The target was phosphopantetheine adenylyltransferase from Vibrio.

Target sequence: MKEKIAVVPGAFNPPTVGHLKLIESLNLYDRVFLVPIQSYARGEHLTPYETRIDMLQAFLKDVPTQNASVYAVEHFIHPDGTYVKTSQLIEYIESENPSADVTLVVKPEHIAKFSTSSDTSHLVGRISLLVNPELTNISSSIVREKKFRDIDISDDITPSVHQLIHAKNLYEDLADTL

Starting binder sequence: MKEFTMEVEFYDKDGVLVLYFSTPLVVPEEELTAEEILDLVAQVFIKYADEENQDLIVRYYDEDGDLFDEVEYDYFKQ

Predicted complex (target, then binder):
């Protein structure tokens, strides 16, 4: 009856085969939102937002399912580019999709903090949590480190993302590895 | 993909319930089974309970509402 929406927030810096495996498992959802964050809470270095959106668009060319989309909305929530809290993102999605049954995709290591944090504890029980350990196995930080060290990353990312990373010479600075 | 309800209870040294919540939990079965993923989740909560000096009970109920698994962490008896 209700539209089922899976929400996958992340830096996508870059998107990985772990994200691909995740999205393929979400084929029973009506829509899958890939939500690029615009900044980290502490303002750590992050590849430009527009570049990460470009990588997500390239990534979608390699995704065989039809229900995933780039849902780049954090700049509407905070136009000045500041950090958007998980609660703000979920509440924005709920306001735009008031009849939806929302599932947030989380890594195992983050579930206790989500469930107990004053920011997000009020969402507990209201939305579903999908726990995906595959996101932990092939992390974007490992891909960035390999690229900086000139180690082959073709097995860690999808072909269209690989092409874009090389075309734009991404992840060649030490700051990208942190 | 399997669906559970996860119920989590934290207790202080006097056996008083200090935090309770219940949430729908969805787990994909790919390289890990649902049981293995639920155990990973329980271990995350055990670590949190240990850091907060609390006892913990985690219960998983299946889609029919039947108890699928229960994990206890007895911080105060270790």

All structures and binding effects here are model predictions, not experimental findings.

## Trial 1

Logged L19V, L25F, V26R and Y48M. Predicted affinity worsened, so the starting design remained the parent. Val19 and Met48 both lost contact with target Thr116, including the hydrogen bond Tyr48 had made. On the binder's second strand, Phe25 and Arg26 kept the existing contacts with target Leu129 through Val131. Losing Thr116 may have mattered, but no mutation was isolated.

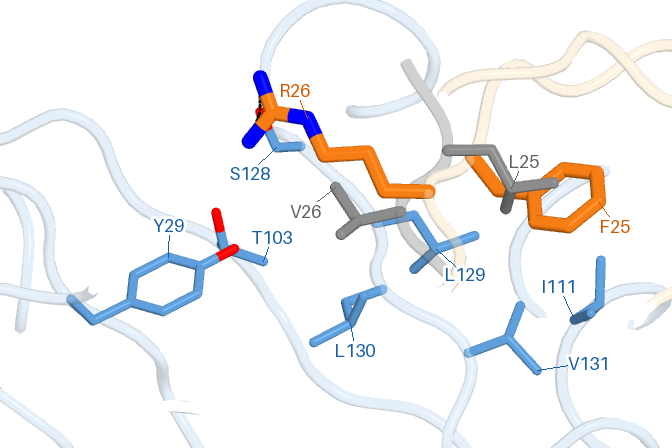
V26R and L25F (old side chains gray, new orange) with target residues in blue, including Leu129, Leu130 and Val131. Each close-up shows one of several predicted models, with close polar atoms joined by dashes; the text follows the consensus of the predictions, so the two can differ.

## Trial 2

Mutant E31N left predicted binding about the same and was not kept. This binder loop residue traded a salt bridge to target Lys21 for hydrogen bonds and packing with target Glu134, which may have compensated.

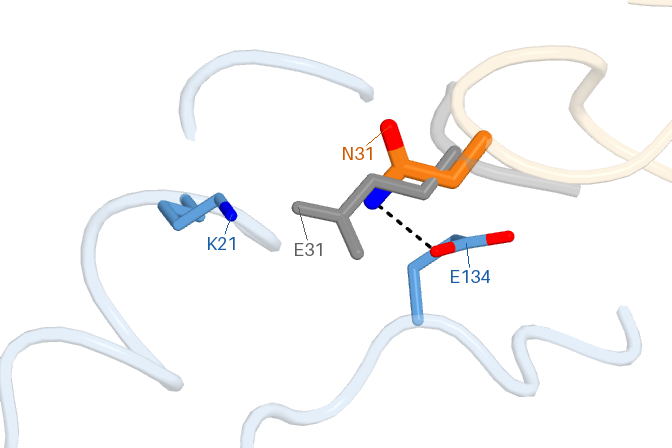
E31N with target Lys21 and Glu134.

## Trial 3

V26T was predicted to weaken binding and was dropped. Like valine, Thr26 formed backbone hydrogen bonds with target Leu129 and Val131 and rested against Leu130. The side chains are similar in shape, so the likely cost was placing a hydroxyl against a hydrophobic neighbor.

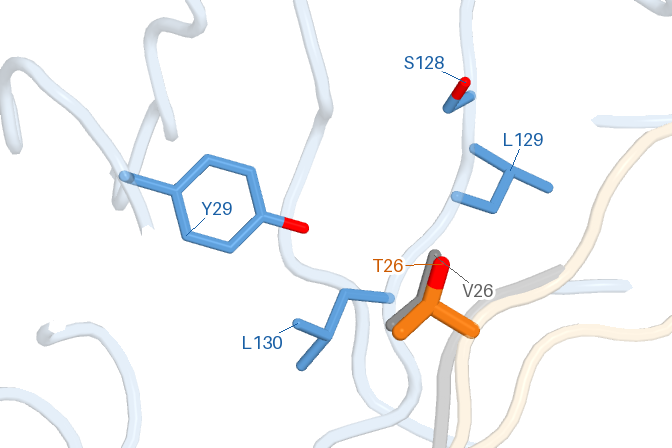
V26T with target Tyr29, Ser128, Leu129 and Leu130.

## Trial 4

Logged P28T. Predicted affinity improved, and this became the parent. Residue 28 moved from target Leu130 to Ser25, which binder Glu30 also reached, while binder Met1 left both for target Tyr29. Removing proline's backbone constraint may have let the end of the strand settle more comfortably.

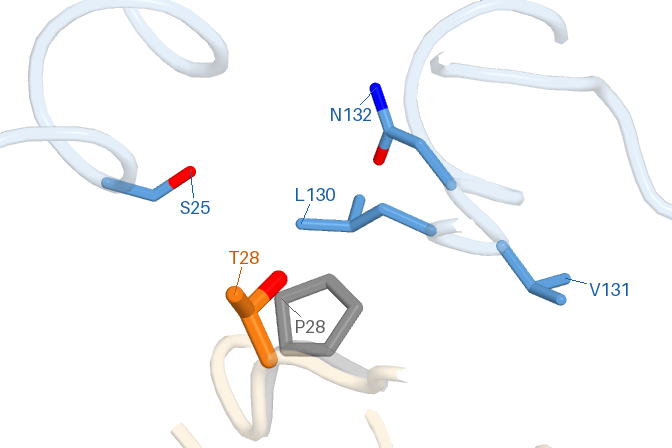
P28T with target Ser25, Leu130, Val131 and Asn132.

## Trial 5

The mutant carrying M6S, E30Q, L32V and F45M had greatly diminished predicted binding and was discarded. In the parent, Phe45 covered target Ile111, Ala112 and Ser115, Leu32 met target Pro133, and Glu30 met target Ser25. The mutant could not be placed reliably, leaving no new contacts to explain the loss.

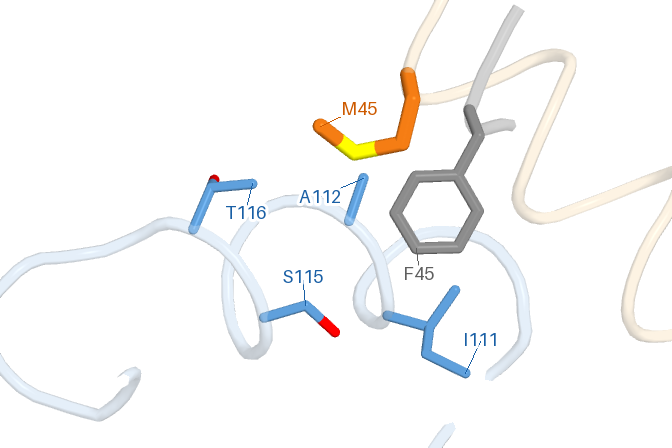
F45M laid onto the parent's pose, with target Ile111, Ala112, Ser115 and Thr116.

## Trial 6

L25I had little effect on predicted binding, and the parent stayed. Ile25 kept target Val131 but lost Leu129, while binder Glu31 picked up target Leu135. Either aliphatic shape appeared acceptable here.

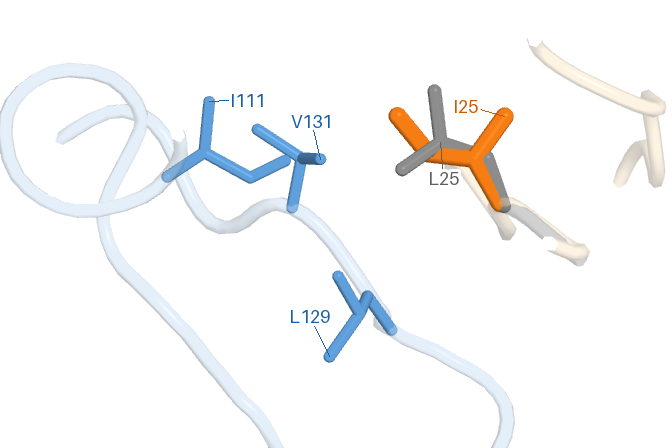
L25I with target Ile111, Leu129 and Val131.

## Trial 7

Logged M1R, V26R, E30D and Y48F. Predicted affinity worsened sharply, and the set was dropped. Arginine replaced hydrophobic residues that had touched target Tyr29 and Leu130, and residue 48 lost its hydroxyl near target Thr116. Charge may have suited those nonpolar contacts poorly, but no dependable binding geometry emerged to check this.

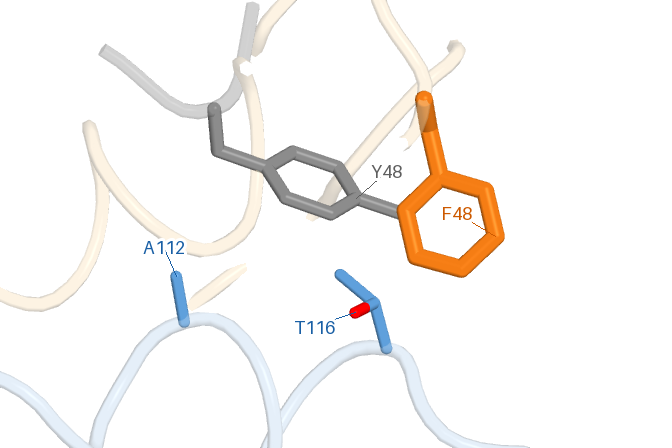
Y48F laid onto the parent's pose, with target Ala112 and Thr116.

## Trial 8

The M1L, L19H, T23L and I37V mutant showed much diminished binding in the model and was not kept. Parent Thr23 had hydrogen-bonded to the backbone of target Gly125, which a leucine side chain cannot do. The other positions had touched target Tyr29, Thr116 and Val131. The mutant's placement was too uncertain to identify a cause.

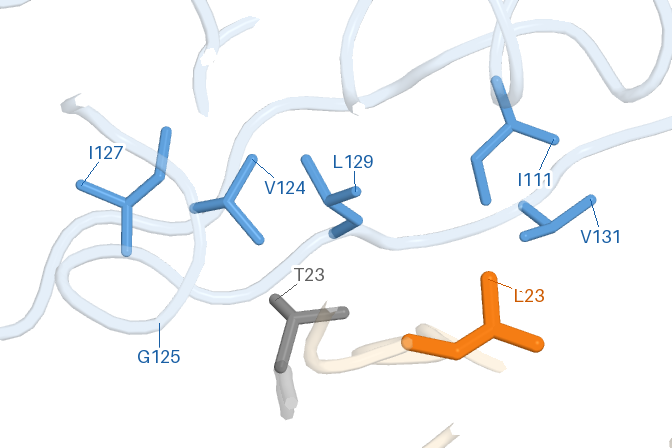
T23L laid onto the parent's pose, with target residues including Val124, Gly125 and Leu129.

## Trial 9

F45W made little difference to predicted binding and was not carried forward. The larger ring retained target Ile111, Ala112 and Ser115 and extended to Thr116, while binder Val44 reached target Pro108. This helical patch apparently had room for a bigger aromatic without rewarding it.

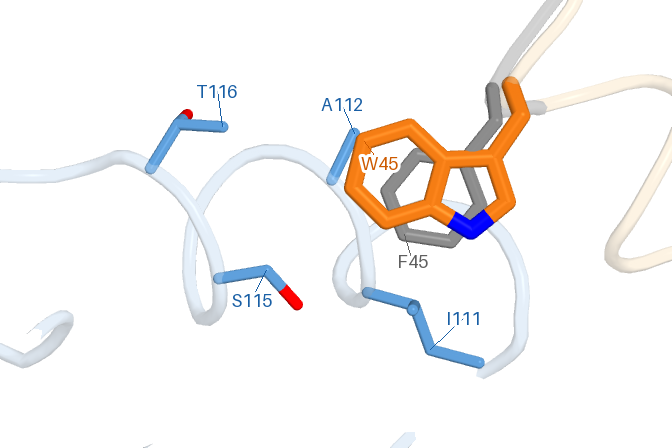
F45W with target Ile111, Ala112, Ser115 and Thr116.

## Trial 10

Logged M6V. Predicted affinity worsened greatly, and the parent stayed. Met6, on the binder's first strand, had only grazed target Ile111. Valine made no lasting target contact, and binder Phe45 lost target Ser115. Such small changes hardly explained the drop; methionine may have supported the binder's core behind the interface.

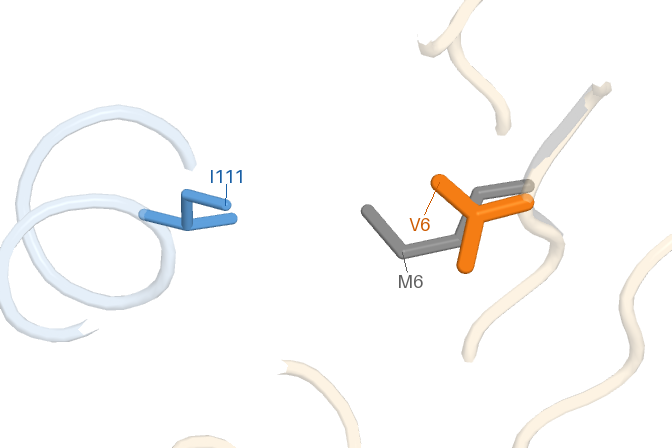
M6V with target Ile111.

## Trial 11

Mutant V44S showed enhanced predicted binding and became the parent. Valine, on the binder's helix, had simply rested against target Glu109. Serine kept that contact and hydrogen-bonded to the backbone of target Pro108 and Ala112, suggesting that a small hydroxyl suited the exposed backbone there. Binder Leu40 and Val41 also reached target Pro108, although binder Pro24 lost its backbone pairing with target Leu129.

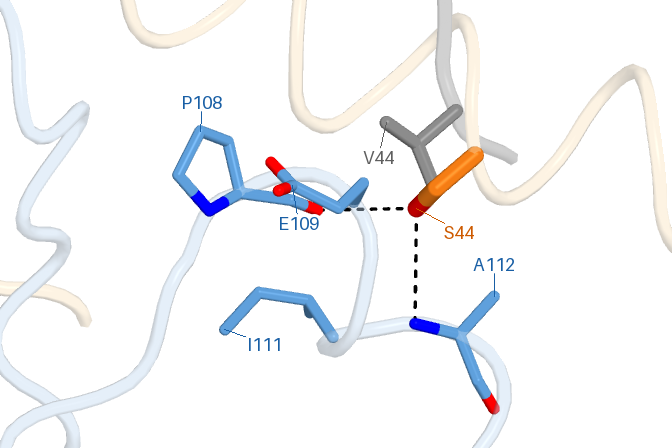
V44S with target Pro108, Glu109, Ile111 and Ala112.

## Trial 12

M1I, M6F, P24T and V41M together weakened predicted binding severely and were dropped. Met41 kept valine's partners, target Pro108, Ile111 and Val131, and residue 1 shifted from target Tyr29 to Leu28. Binder positions 6 and 24 remained marginal contacts. The interface offered no clear explanation, though replacing Met6 was a plausible cause given trial 10.

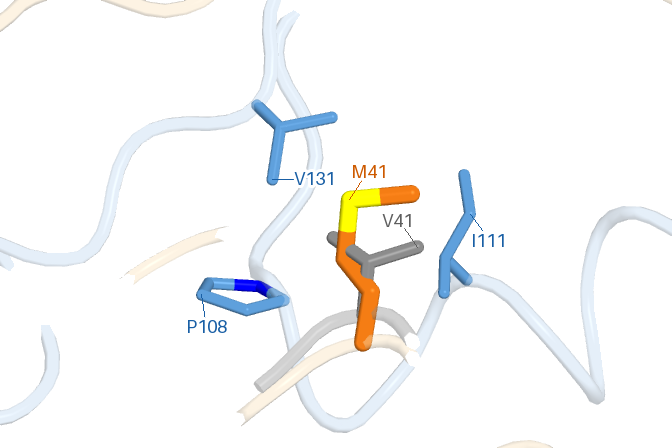
V41M with target Pro108, Ile111 and Val131.

## Trial 13

Logged F21Y, T23S, E31G and L40M. Predicted affinity worsened, and the parent stayed. Tyr21 added a hydrogen bond to the backbone of target Ser115, and Met40 reached target Pro133. However, Ser23 lost the hydrogen bond to target Gly125, and Gly31 lost the salt bridge to target Lys21 and most contact with Leu135. The losses may have outweighed the gains.

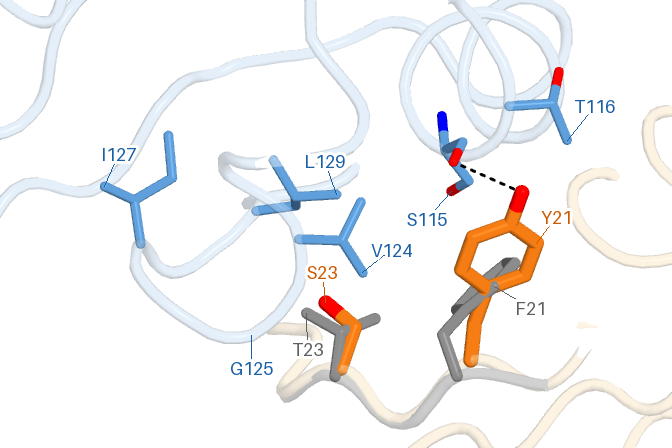
F21Y and T23S with target residues including Ser115, Thr116, Val124 and Gly125.

## Trial 14

Mutant E31V roughly preserved predicted binding and was not kept. Valine gave up the salt bridge to target Lys21 but still lay against Leu135. As with E31N, this suggested that the charge pair was dispensable.

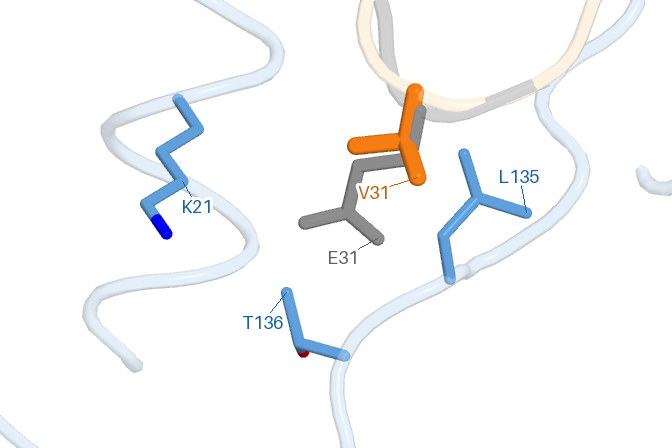
E31V with target Lys21, Leu135 and Thr136.

## Trial 15

L40W weakened binding in the model and was dropped. Tryptophan kept leucine's contact with target Pro108 and reached Pro133 and Leu135, but binder Ser44 lost its hydrogen bond to target Pro108. The bulky ring may have shifted the binder's helix unfavorably despite touching more of the target.

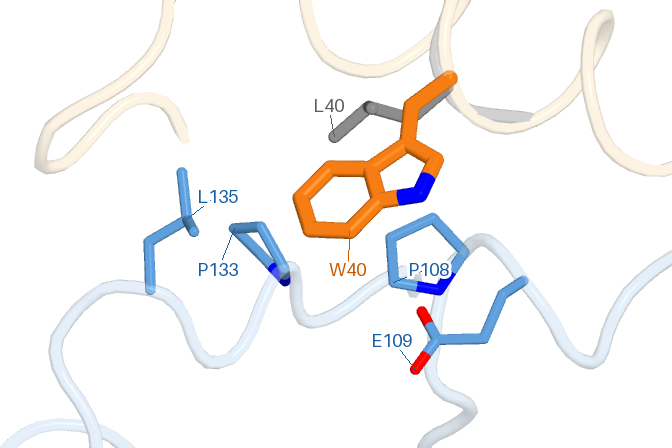
L40W with target Pro108, Glu109, Pro133 and Leu135.

## Trial 16

Logged T23S, V26I, V41I and K47D. Predicted affinity improved, and all four entered the parent. Ile26 kept the backbone pairing and target Leu130, while Ile41 kept target Pro108, Ile111 and Val131. Ser23 loosened from target Val124 and Gly125, and residue 47 stayed off the interface. Binder Thr28 and Glu31 gained hydrogen bonds to target Asn132 and Thr136, respectively, while binder Ser44 lost its bond to target Pro108. The isoleucines may have filled their hydrophobic sites better, but neither was tested alone.

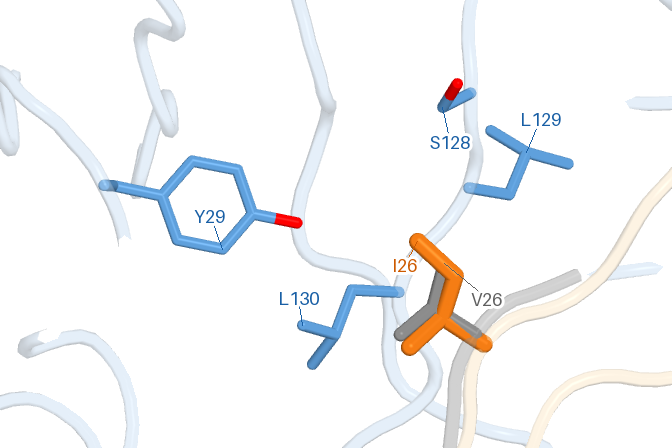
V26I with target Tyr29, Ser128, Leu129 and Leu130.

## Trial 17

The mutant with F21Y, T28V, E31G and I41V had greatly diminished predicted binding and was discarded. Val28 still touched target Leu130 but lacked the hydroxyl to bond with Asn132, and Gly31 lost target Leu135 and Thr136. Tyr21 gained a hydrogen bond to target Ser115, and Val41 kept the same neighbors. The losses at 28 and 31 were plausible causes, though their shares could not be separated.

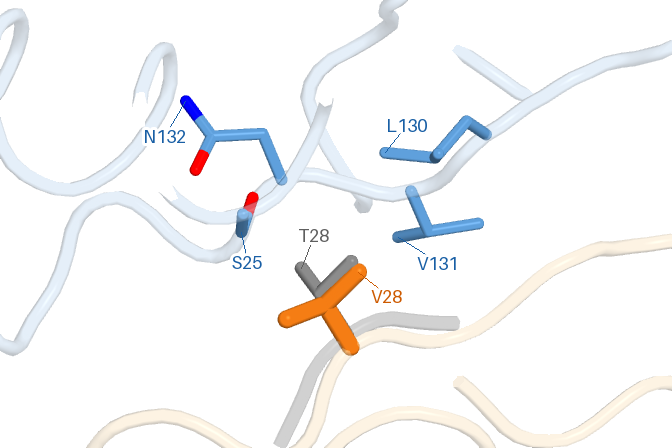
T28V with target Ser25, Leu130, Val131 and Asn132.

## Final design

The best design came from trial 16. It carried T23S, V26I, P28T, V41I, V44S and K47D and was predicted to bind far better than the start, with a confidently modelled interface.

Final sequence: MKEFTMEVEFYDKDGVLVLYFSSPLIVTEEELTAEEILDLIAQSFIDYADEENQDLIVRYYDEDGDLFDEVEYDYFKQ

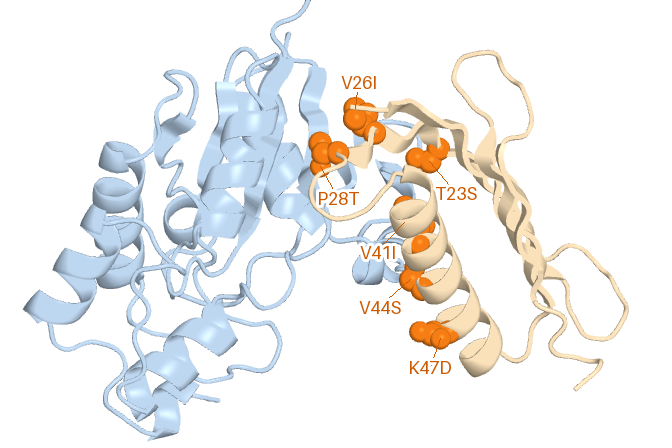
The final complex, with the target pale blue, the binder pale orange and side chains that differ from the start as orange spheres.

## What the predictions favored

The predictions favored a binder strand paired with the backbone of target Leu129 and Val131, with valine or isoleucine at binder position 26 against target Leu130. Threonine was preferred to proline at 28 and eventually bonded to target Asn132. Binder position 31 did not appear to need a charge, though both sets with glycine there fared worse.

On the binder's helix, the favored pattern was aliphatic residues at 37, 40 and 41 over target Pro108, Ile111, Val131 and Pro133, an aromatic at 45, and serine at 44 to bond with the target backbone. Binder Phe21 and Tyr48 covered target Ser115 and Thr116, though neither was mutated alone.

The predictions argued against a polar side chain at binder position 26, tryptophan at 40, and replacing Met6, which mattered despite its slight contact with the target.